The target is 3-deoxy-D-manno-octulosonate 8-phosphate phosphatase from Cystobacterineae.

Target sequence: MNQDLESLKARVARLSVMIFDIDGTLTDGRIFWVPNSGWTQMYSVRDGMGIKRLQEVGIEVAAISGGDSLSAQMRMQSLGLRHVHFGSQDKVAHFEKLLGILNVSAENCGYMGDEVVDLPLLNAVGFSATVPEAPDEVRAQVHYVAQRAAGFGAAREVCEFILKHRTRSAPAT

Starting antibody Fv, numbered sequentially along each chain: VH: QVQLQESGPGLVKPSQTLSLTCSFSGFSQSAPAVDMGWIRQPSGKGLEWLAHILLDNEKKYNPSLKSRLTISKDTSKNQVSLKITSVTAADTAVYFCAHIEPYQLYFDYWGQGTLVTVSS VL: DIQMTQSTSSLSASVGDRVTITCRASQSVRNYLNWYQQKPGKAVKLLIYYSKVLQSGVPSRFSGSGSGTDYTLTISSLQQEDFATYFCQQDNNYPFTFGQGTKLEIK

Computed backbone of the complex, before any changes:
């Protein structure tokens, strides 16, 4: 379900937490083999900057991933994320644990994911986003579809949207 | 079962380099994914964080010791080491290594500590 | 640097007492506040992380609370093994800093 701009602004204004999937959201979905490190992926430094900027304004950034590669672990640590869950078989269950730890409600959280397995979590959060490469049924159900590609600035685009609209100056009401 | 063991020289002369080693075992992942730090406690005093090394080999140091600290990791031996150059009597303390829960930065498991005395 | 202050350096109590230890940060640490227990001859033990989350294996009589700059550790019914020194520590900003400790002694 895509939203008009005023509805999107209202959703991001409530955010104190933004959660990312990793594979196919922070990466382009491609993998390659590195001896002694295993399957690895490429990350965008532009997406990393978007994440850092969210953290700078006090939005907690988290990751919930079904994968658990060493490459992903190192990338999340390099970004300074304090709440990271790998090997998730049930992303909603991990999300609910995170809500309890952070003492926030689902409406204060955003999630960006790219696959059908992400739909339960995408539908549970107050702000949902996806990449243009996502399946049609995912793109149709989220609040925001990025224009930039996964692993090439999609996550940064979402971060910048949040930063632009998280604090409304001189609202009409 | 997680185990951490510090080893150090016991006694070091002023102006020399203090070298400490922490051997660790019982973690579910290899040494490259293990986050470790060093904390010290002078006799009858509080705890002072010194340094840590994280799974991406990022290193952080307490600026109060300026550039006297060097932390390193030997993944083949499951060891983390700390060096402190140009020691003085103020460096006399019990030195602890501690594991850091990944991404969380708190110290969830500590060694027993090793006393290092700086004396001429 | 963020200064961590435990205003009470020593506290006397009896077994069964409810004990509260306080910790104040010089600026907000956004709940990135941990509590440790130290006994002579034993390894330092993590009790509480992220201001209120109980570490695995820590008895439920321990709890943490607070936010911003003001945090507390509570022991709901003091046991003999709880006589120790307790430190708060923040991991929100580098350098990580500890409170000076509160020694809990038998009355």
């Amino acid at each position: 379900m895509n939203q008009d701009l005023e509805s999107l602004k209202a959703r991001v204004a409530r955010l104190s937490v933004m959660i990312f999937d990793i594979d196919g959201t922070l990466t382009d979905g491609r993998i390659f083999w590195v001896p002694n490190s295993g399957w690895t992926q490429m990350y965008s430094v532009r997406d990393g900057m978007g994440i850092k900027r969210l953290q700078e304004v006090g939005i907690e950034v988290a990751a919930i991933s079904g994968g658990d590669s060493l490459s992903a672990q190192m990338r999340m640590q390099s970004l300074g994320l304090r709440h990271v869950h790998f090997g998730s078989q049930d992303k909603v269950a991990h999300f609910e644990k995170l809500l309890g730890i952070l003492n926030v409600s689902a409406e204060n959280c955003g999630y960006m994911g790219d696959e059908v397995v992400d739909l339960p979590l995408l539908n549970a959060v107050g702000f949902s986003a996806t990449v243009p490469e996502a399946p049609d049924e995912v793109r149709a159900q989220v609040h925001y579809v990025a224009q930039r590609a996964a692993g090439f600035g999609a996550a940064r685009e979402v971060c910048e949207f949040i930063l632009k609209h998280r604090t409304r100056s001189a609202p009409a009401t | 079962q997680v185990q951490l063991q510090e080893s150090g020289p016991g006694l070091v002369k002023p102006s020399q380099t203090l070298s400490l080693t922490c051997s660790f075992s019982g973690f579910s992942q290899s040494a490259p994914a293990v986050d470790m730090g060093w904390i010290r406690q002078p006799s009858g005093k509080g705890l002072e964080w010194l340094a840590h090394i994280l799974l991406d080999n990022e290193k952080k140091y307490n600026p109060s010791l300026k550039s006297r600290l060097t932390i390193s990791k030997d993944t083949s031996k499951n060891q983390v080491s700390l060096k402190i150059t140009s020691v003085t009597a103020a460096d006399t303390a019990v030195y602890f290594c501690a594991h850091i829960e990944p991404y969380q930065l708190y110290f969830d498991y500590w060694g027993q500590g090793t006393l290092v005395t700086v004396s001429s | 640097d963020i200064q961590m202050t435990q205003s009470t350096s020593s506290l006397s109590a009896s077994v069964g007492d409810r004990v509260t230890i306080t910790c104040r940060a010089s600026q907000s640490v956004r709940n990135y506040l941990n509590w440790y227990q130290q006994k002579p001859g034993k390894a330092v033990k993590l009790l509480i992380y992220y201001s209120k989350v109980l570490q695995s294996g820590v008895p439920s009589r321990f709890s943490g609370s607070g936010s911003g700059t003001d945090y507390t550790l509570t022991i709901s019914s003091l046991q003999q093994e709880d006589f120790a020194t307790y430190f708060c520590q923040q991991d929100n900003n580098y350098p990580f800093t500890f409170g000076q400790g509160t020694k809990l002694e038998i009355k």

Every binding outcome here is computed from a predicted structure, and neither structures nor outcomes are measured.

## Heavy L54E and L55W

What happens with heavy L54E and L55W? Both leucines rest against target Q77, on a helix. Heavy L55 also touches target M74 and hydrogen bonds to Q77 through its own backbone.

Prediction: Affinity is much lower, so the start remains the running best. Heavy E54 makes no steady contact, and W55 keeps the packing but loses the hydrogen bond. Charge or bulk may fit poorly against this helix.

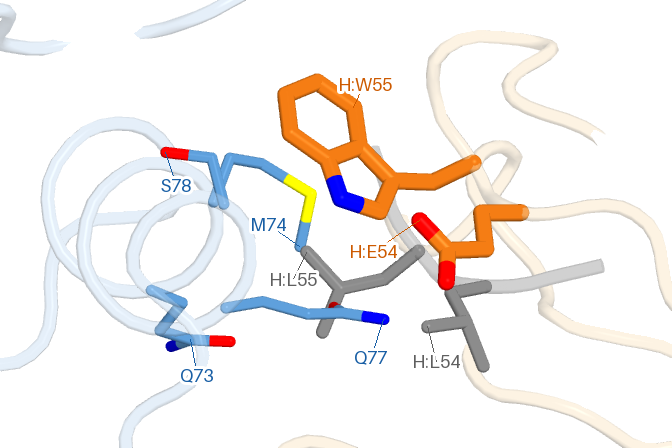
Heavy L54E and L55W near target M74 and Q77, with old side chains gray, new ones orange and target residues blue. Only one of the repeated predictions is pictured each time, with dashes for its possible hydrogen bonds; only those that persist from model to model count as bonds in the text.

## Heavy Y103F and light S51A

How do heavy Y103F and light S51A fare? Heavy Y103, in CDR-H3, lies against target M76, Q77, R82, V84 and F86 and hydrogen bonds to the Q73 backbone. Light S51 has no lasting contact.

Prediction: This variant is a better predicted binder and becomes the running best. Heavy F103 keeps the packing and simply touches target Q73, suggesting that the hydroxyl is dispensable. Light A51 stays out of contact, though either mutation could account for the gain.

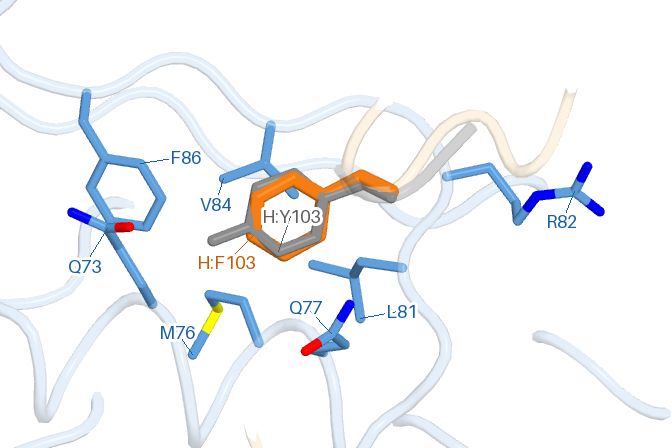
Heavy Y103F among target Q73, M76, V84 and F86.

## Heavy L105W and light Y32Q

What about heavy L105W with light Y32Q? Both original residues touch target R82, and the tyrosine hydrogen bonds to target E60 and H83.

Prediction: The pair is predicted to be very harmful and is dropped. The antibody cannot be placed reliably, leaving its new contacts unknown. Tryptophan might crowd target R82, or glutamine might lack the tyrosine's reach and flat face.

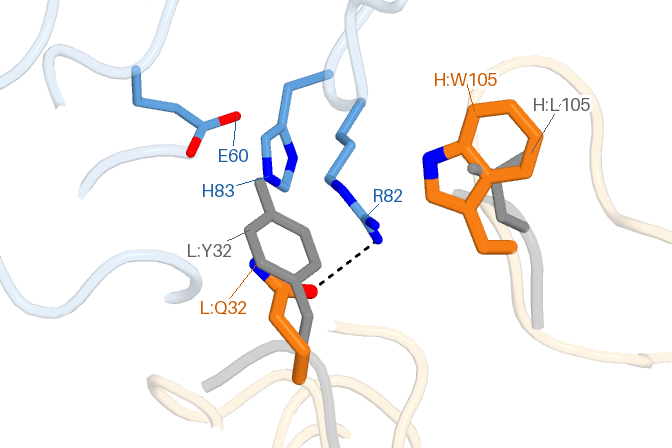
Light Y32Q and heavy L105W beside target E60, R82 and H83.

## Heavy L55M, light R30Y and K52R

What follows from heavy L55M plus light R30Y and K52R? Heavy L55 now touches target Q73, M74 and Q77. Light R30 forms a salt bridge with target E60, while light K52 grazes target G100, I101 and N103.

Prediction: Predicted affinity is lower, and the running best stands. Light R52 hydrogen bonds to the target G100 backbone, but the salt bridge disappears. So do the backbone hydrogen bonds from heavy position 55 to target Q77 and from heavy F103 and Q104 to target R82. These losses probably outweigh the gain.

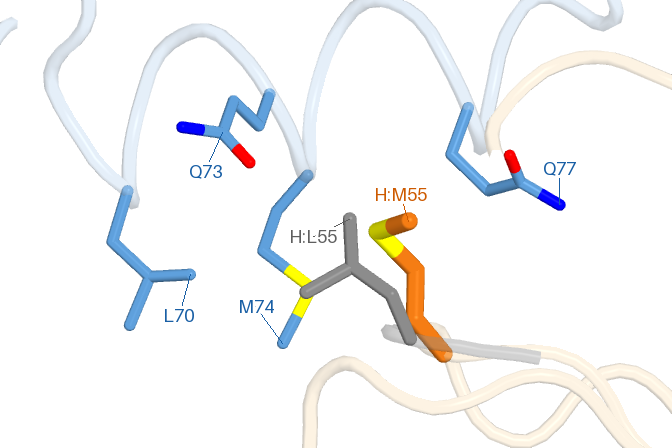
Heavy L55M near target L70, Q73, M74 and Q77.

## Light D91N

What does light D91N do alone? This CDR-L3 aspartate holds target R82 through a salt bridge and a backbone hydrogen bond.

Prediction: The mutation is predicted to be helpful and is carried forward. Light N91 keeps only the backbone bond. Elsewhere, the heavy P102 backbone bonds to target Q77, and light Y50 reaches target H83. A neutral side chain may let the surrounding loops settle more favorably.

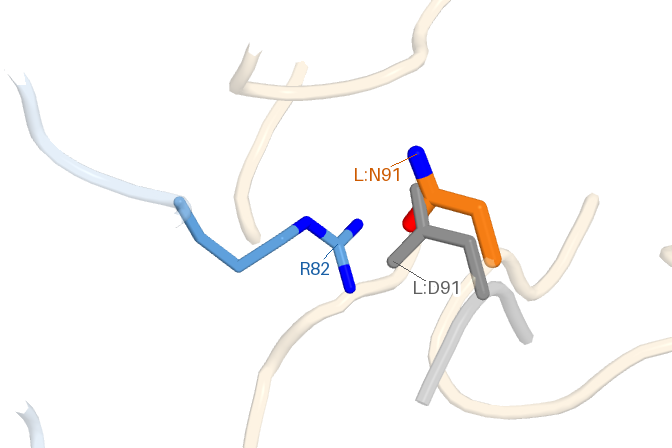
Light D91N beside target R82.

## Heavy L54I and light R30E

How does the design respond to heavy L54I and light R30E? The leucine touches target Q77, and the arginine pairs with target E60.

Prediction: It is a far poorer predicted binder, with no dependable placement, and neither mutation is kept. Facing target E60 with another negative charge is a plausible cause, although isoleucine's different branching could contribute.

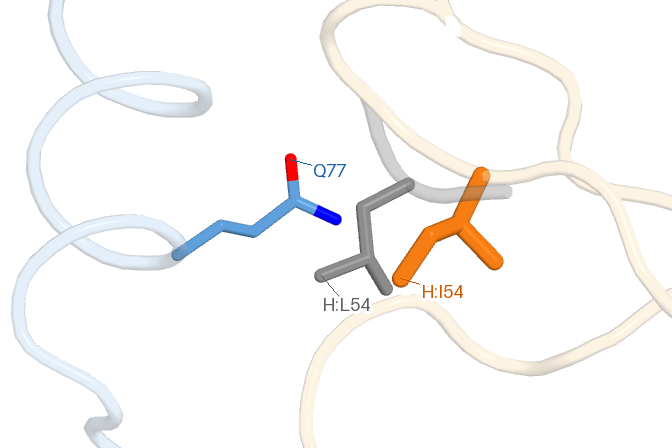
Heavy L54I next to target Q77.

## Heavy L55M and F103Y, light N91T

What if heavy L55M and F103Y join light N91T? Heavy L55 lies along target Q73, M74 and Q77, heavy F103 covers the patch around target M76 and F86, and the light N91 backbone bonds to target R82.

Prediction: Predicted affinity is higher, making this the running best. Heavy M55 retains the leucine's contacts, heavy Y103 regains the bond to the target Q73 backbone, and light T91 adds a side-chain hydrogen bond to target R82. The added bonds may explain the gain, but no single mutation can be credited.

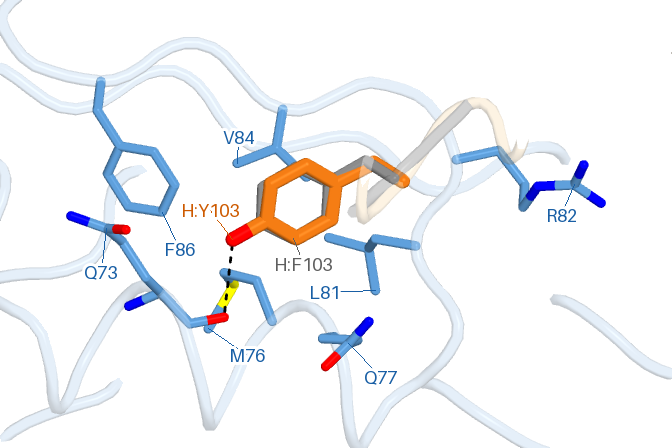
Heavy F103Y among target Q73, M76, R82 and F86.

## Heavy P32N and Y103F

Where do heavy P32N and Y103F lead? The proline only brushes target M74, while the tyrosine's hydroxyl bonds to the target Q73 backbone.

Prediction: Together they are predicted to be harmless, but bring no clear gain and are not kept. Heavy N32 stays marginal, and F103 preserves the ring's packing. Again the ring seems to matter more than its hydroxyl.

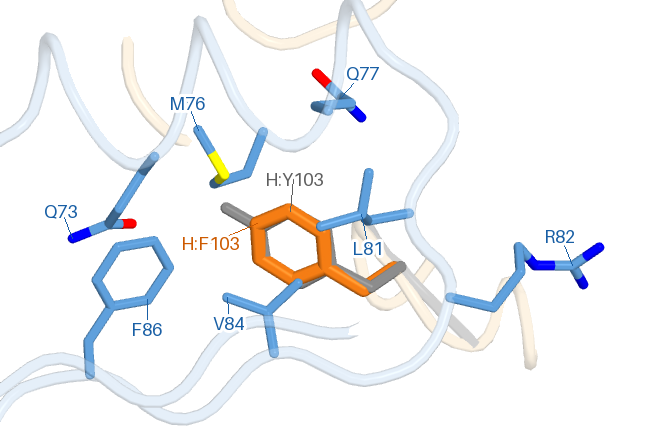
Heavy Y103F with target Q73, Q77, V84 and F86.

## Heavy L105R and light Y50W

What comes of heavy L105R and light Y50W? The leucine leans on target R82, and the tyrosine on target H83, I101 and L102.

Prediction: Predicted affinity is far lower, so the running best is unchanged. No convincing bound arrangement emerges. The new arginine could repel target R82, or tryptophan could be too large for the tyrosine's space.

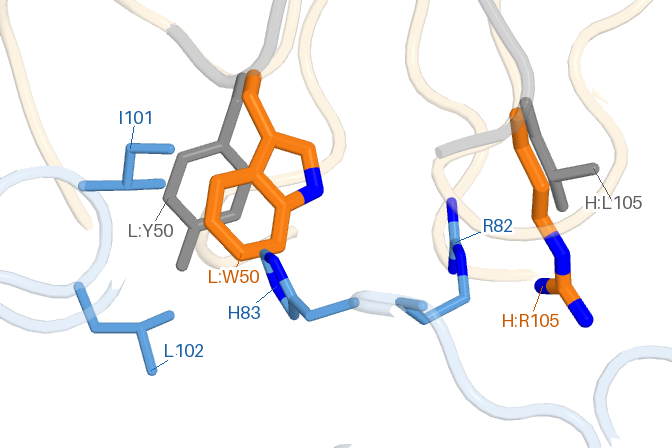
Light Y50W and heavy L105R overlaid on the earlier design's pose, near target R82, H83, I101 and L102.

## Heavy P102Y and L105Q

How do heavy P102Y and L105Q compare with the running best? The proline's backbone hydrogen bonds to target Q77, and the leucine contacts target R82.

Prediction: The variant is a much poorer predicted binder and is set aside. Its position on the target is too uncertain to read contacts from. Exchanging rigid proline for bulky tyrosine may reshape CDR-H3.

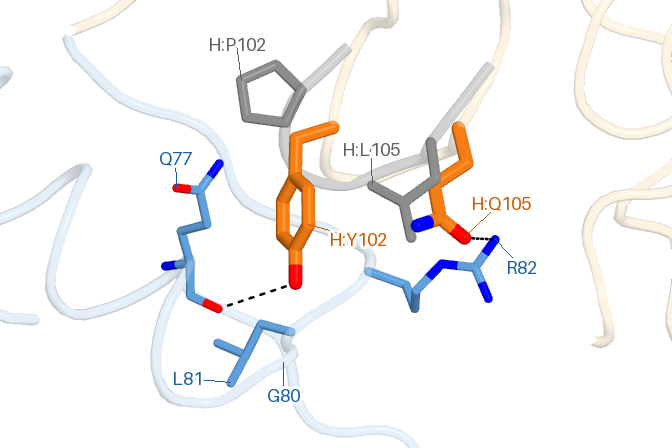
Heavy P102Y and L105Q near target Q77, G80, L81 and R82.

## Heavy L105Q

What does heavy L105Q do by itself, replacing the leucine against target R82?

Prediction: It is predicted to be harmless, though the running best keeps leucine. Heavy Q105 only grazes target R82, and light T91 loses its side-chain bond there, while heavy Q104 gains contact with target H83. This points to heavy P102Y, alone or in combination, as the previous variant's problem.

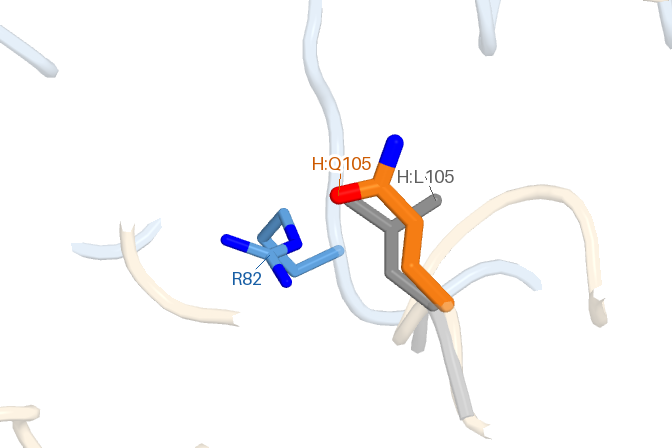
Heavy L105Q beside target R82.

## Heavy L105P, light Y32R and T91S

What results from heavy L105P with light Y32R and T91S? All the original residues contact target R82, and light Y32 also bonds to target E60 and H83.

Prediction: The set is predicted to be strongly harmful and is discarded. Without a trustworthy model of the complex, the reasons are tentative: arginine may repel target R82, the tyrosine's bonds may be missed, or proline may distort CDR-H3.

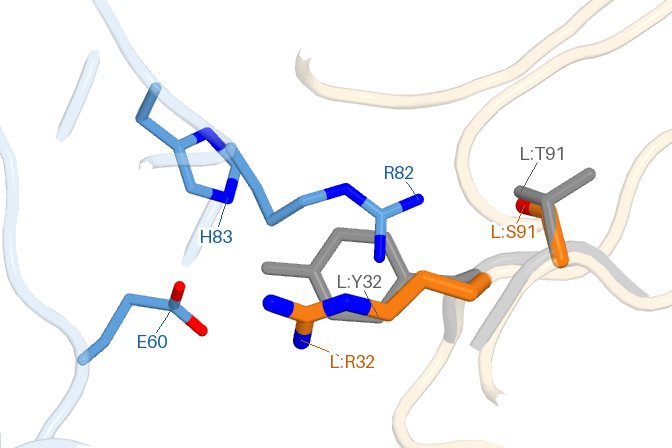
Light Y32R and T91S overlaid on the earlier design's pose, near target E60, R82 and H83.

## Light N92Y

What changes with light N92Y, where the asparagine only skims target R82?

Prediction: Predicted affinity is about the same, and the mutation is not adopted. The tyrosine also makes little contact, so its larger surface probably goes unused. Light R30 no longer sits close to target R82 and bonds to the target G58 backbone, without evident benefit.

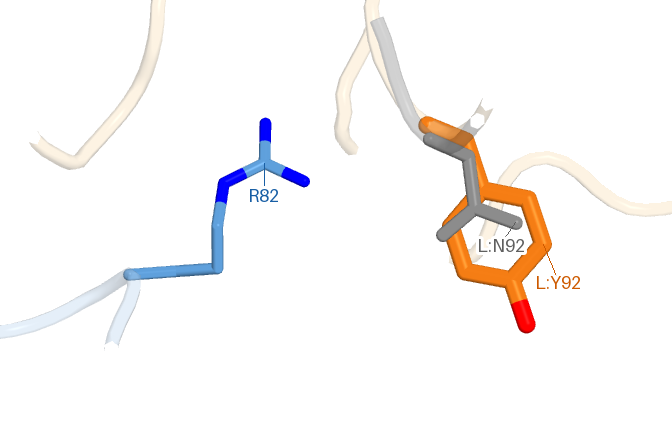
Light N92Y near target R82.

## Heavy L54Q and light K52S

What is the effect of heavy L54Q and light K52S? The leucine touches target Q77, while the lysine now bonds to the target G100 backbone and rests on I101.

Prediction: The variant is a comparable predicted binder, and the running best holds. Heavy Q54 still touches target Q77. Light S52 loses contact, but light V53 meets target I101, which may compensate.

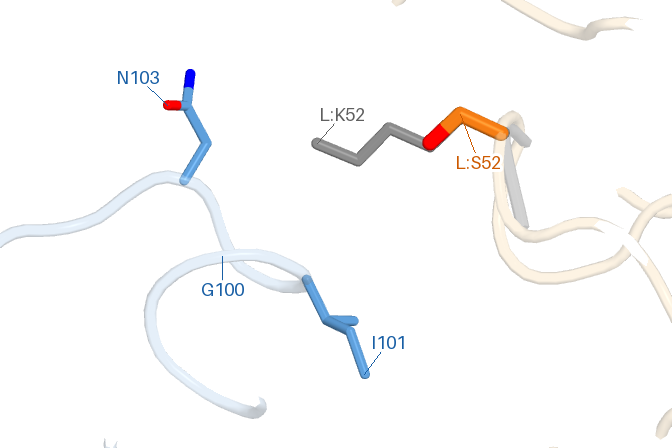
Light K52S near target G100, I101 and N103.

## What this target wants

The best design overall carries heavy L55M, light S51A and light D91T, with heavy Y103 as at the start. Its predicted affinity is far higher than the starting design's, and its interface is modelled with confidence.

Final design: VH: QVQLQESGPGLVKPSQTLSLTCSFSGFSQSAPAVDMGWIRQPSGKGLEWLAHILMDNEKKYNPSLKSRLTISKDTSKNQVSLKITSVTAADTAVYFCAHIEPYQLYFDYWGQGTLVTVSS VL: DIQMTQSTSSLSASVGDRVTITCRASQSVRNYLNWYQQKPGKAVKLLIYYAKVLQSGVPSRFSGSGSGTDYTLTISSLQQEDFATYFCQQTNNYPFTFGQGTKLEIK

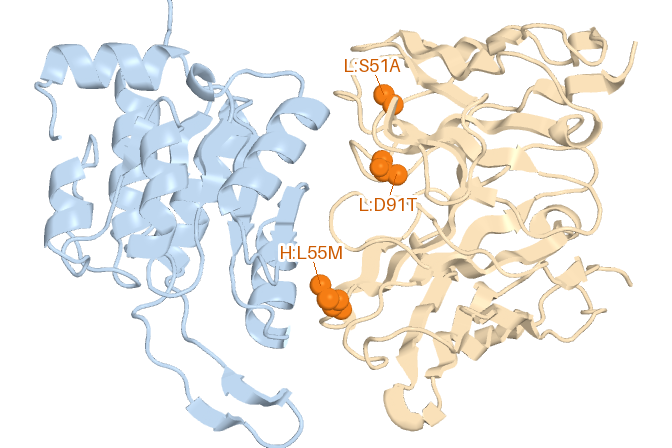
The final complex, with the target pale blue, the binder pale orange and side chains that differ from the start as orange spheres.

The predictions favor an aromatic ring at heavy 103, either tyrosine or phenylalanine, against target M76, V84 and F86. Around target Q77, they favor keeping hydrogen bonds from heavy D35 and the backbones of heavy 55 and P102. Leucine or methionine suits heavy 55, and leucine or glutamine suits heavy 54.

Target R82 is the other focus, held by the heavy 103 and 104 backbones. Despite its positive charge, the predictions favor a neutral polar partner at light 91: asparagine outperforms aspartate, and the best design has threonine. They also favor retaining light R30 and Y32 at target E60, and light Y50 against target H83, I101 and L102. Light 52 and 92 appear more tolerant, and heavy 105 accepts glutamine.

The predictions argue against new positive charge beside target R82, negative charge at light 30 or heavy 54, tryptophan at heavy 55, heavy 105 or light 50, and changes likely to bend CDR-H3. Each of these cautions is an inference from variants carrying more than one mutation.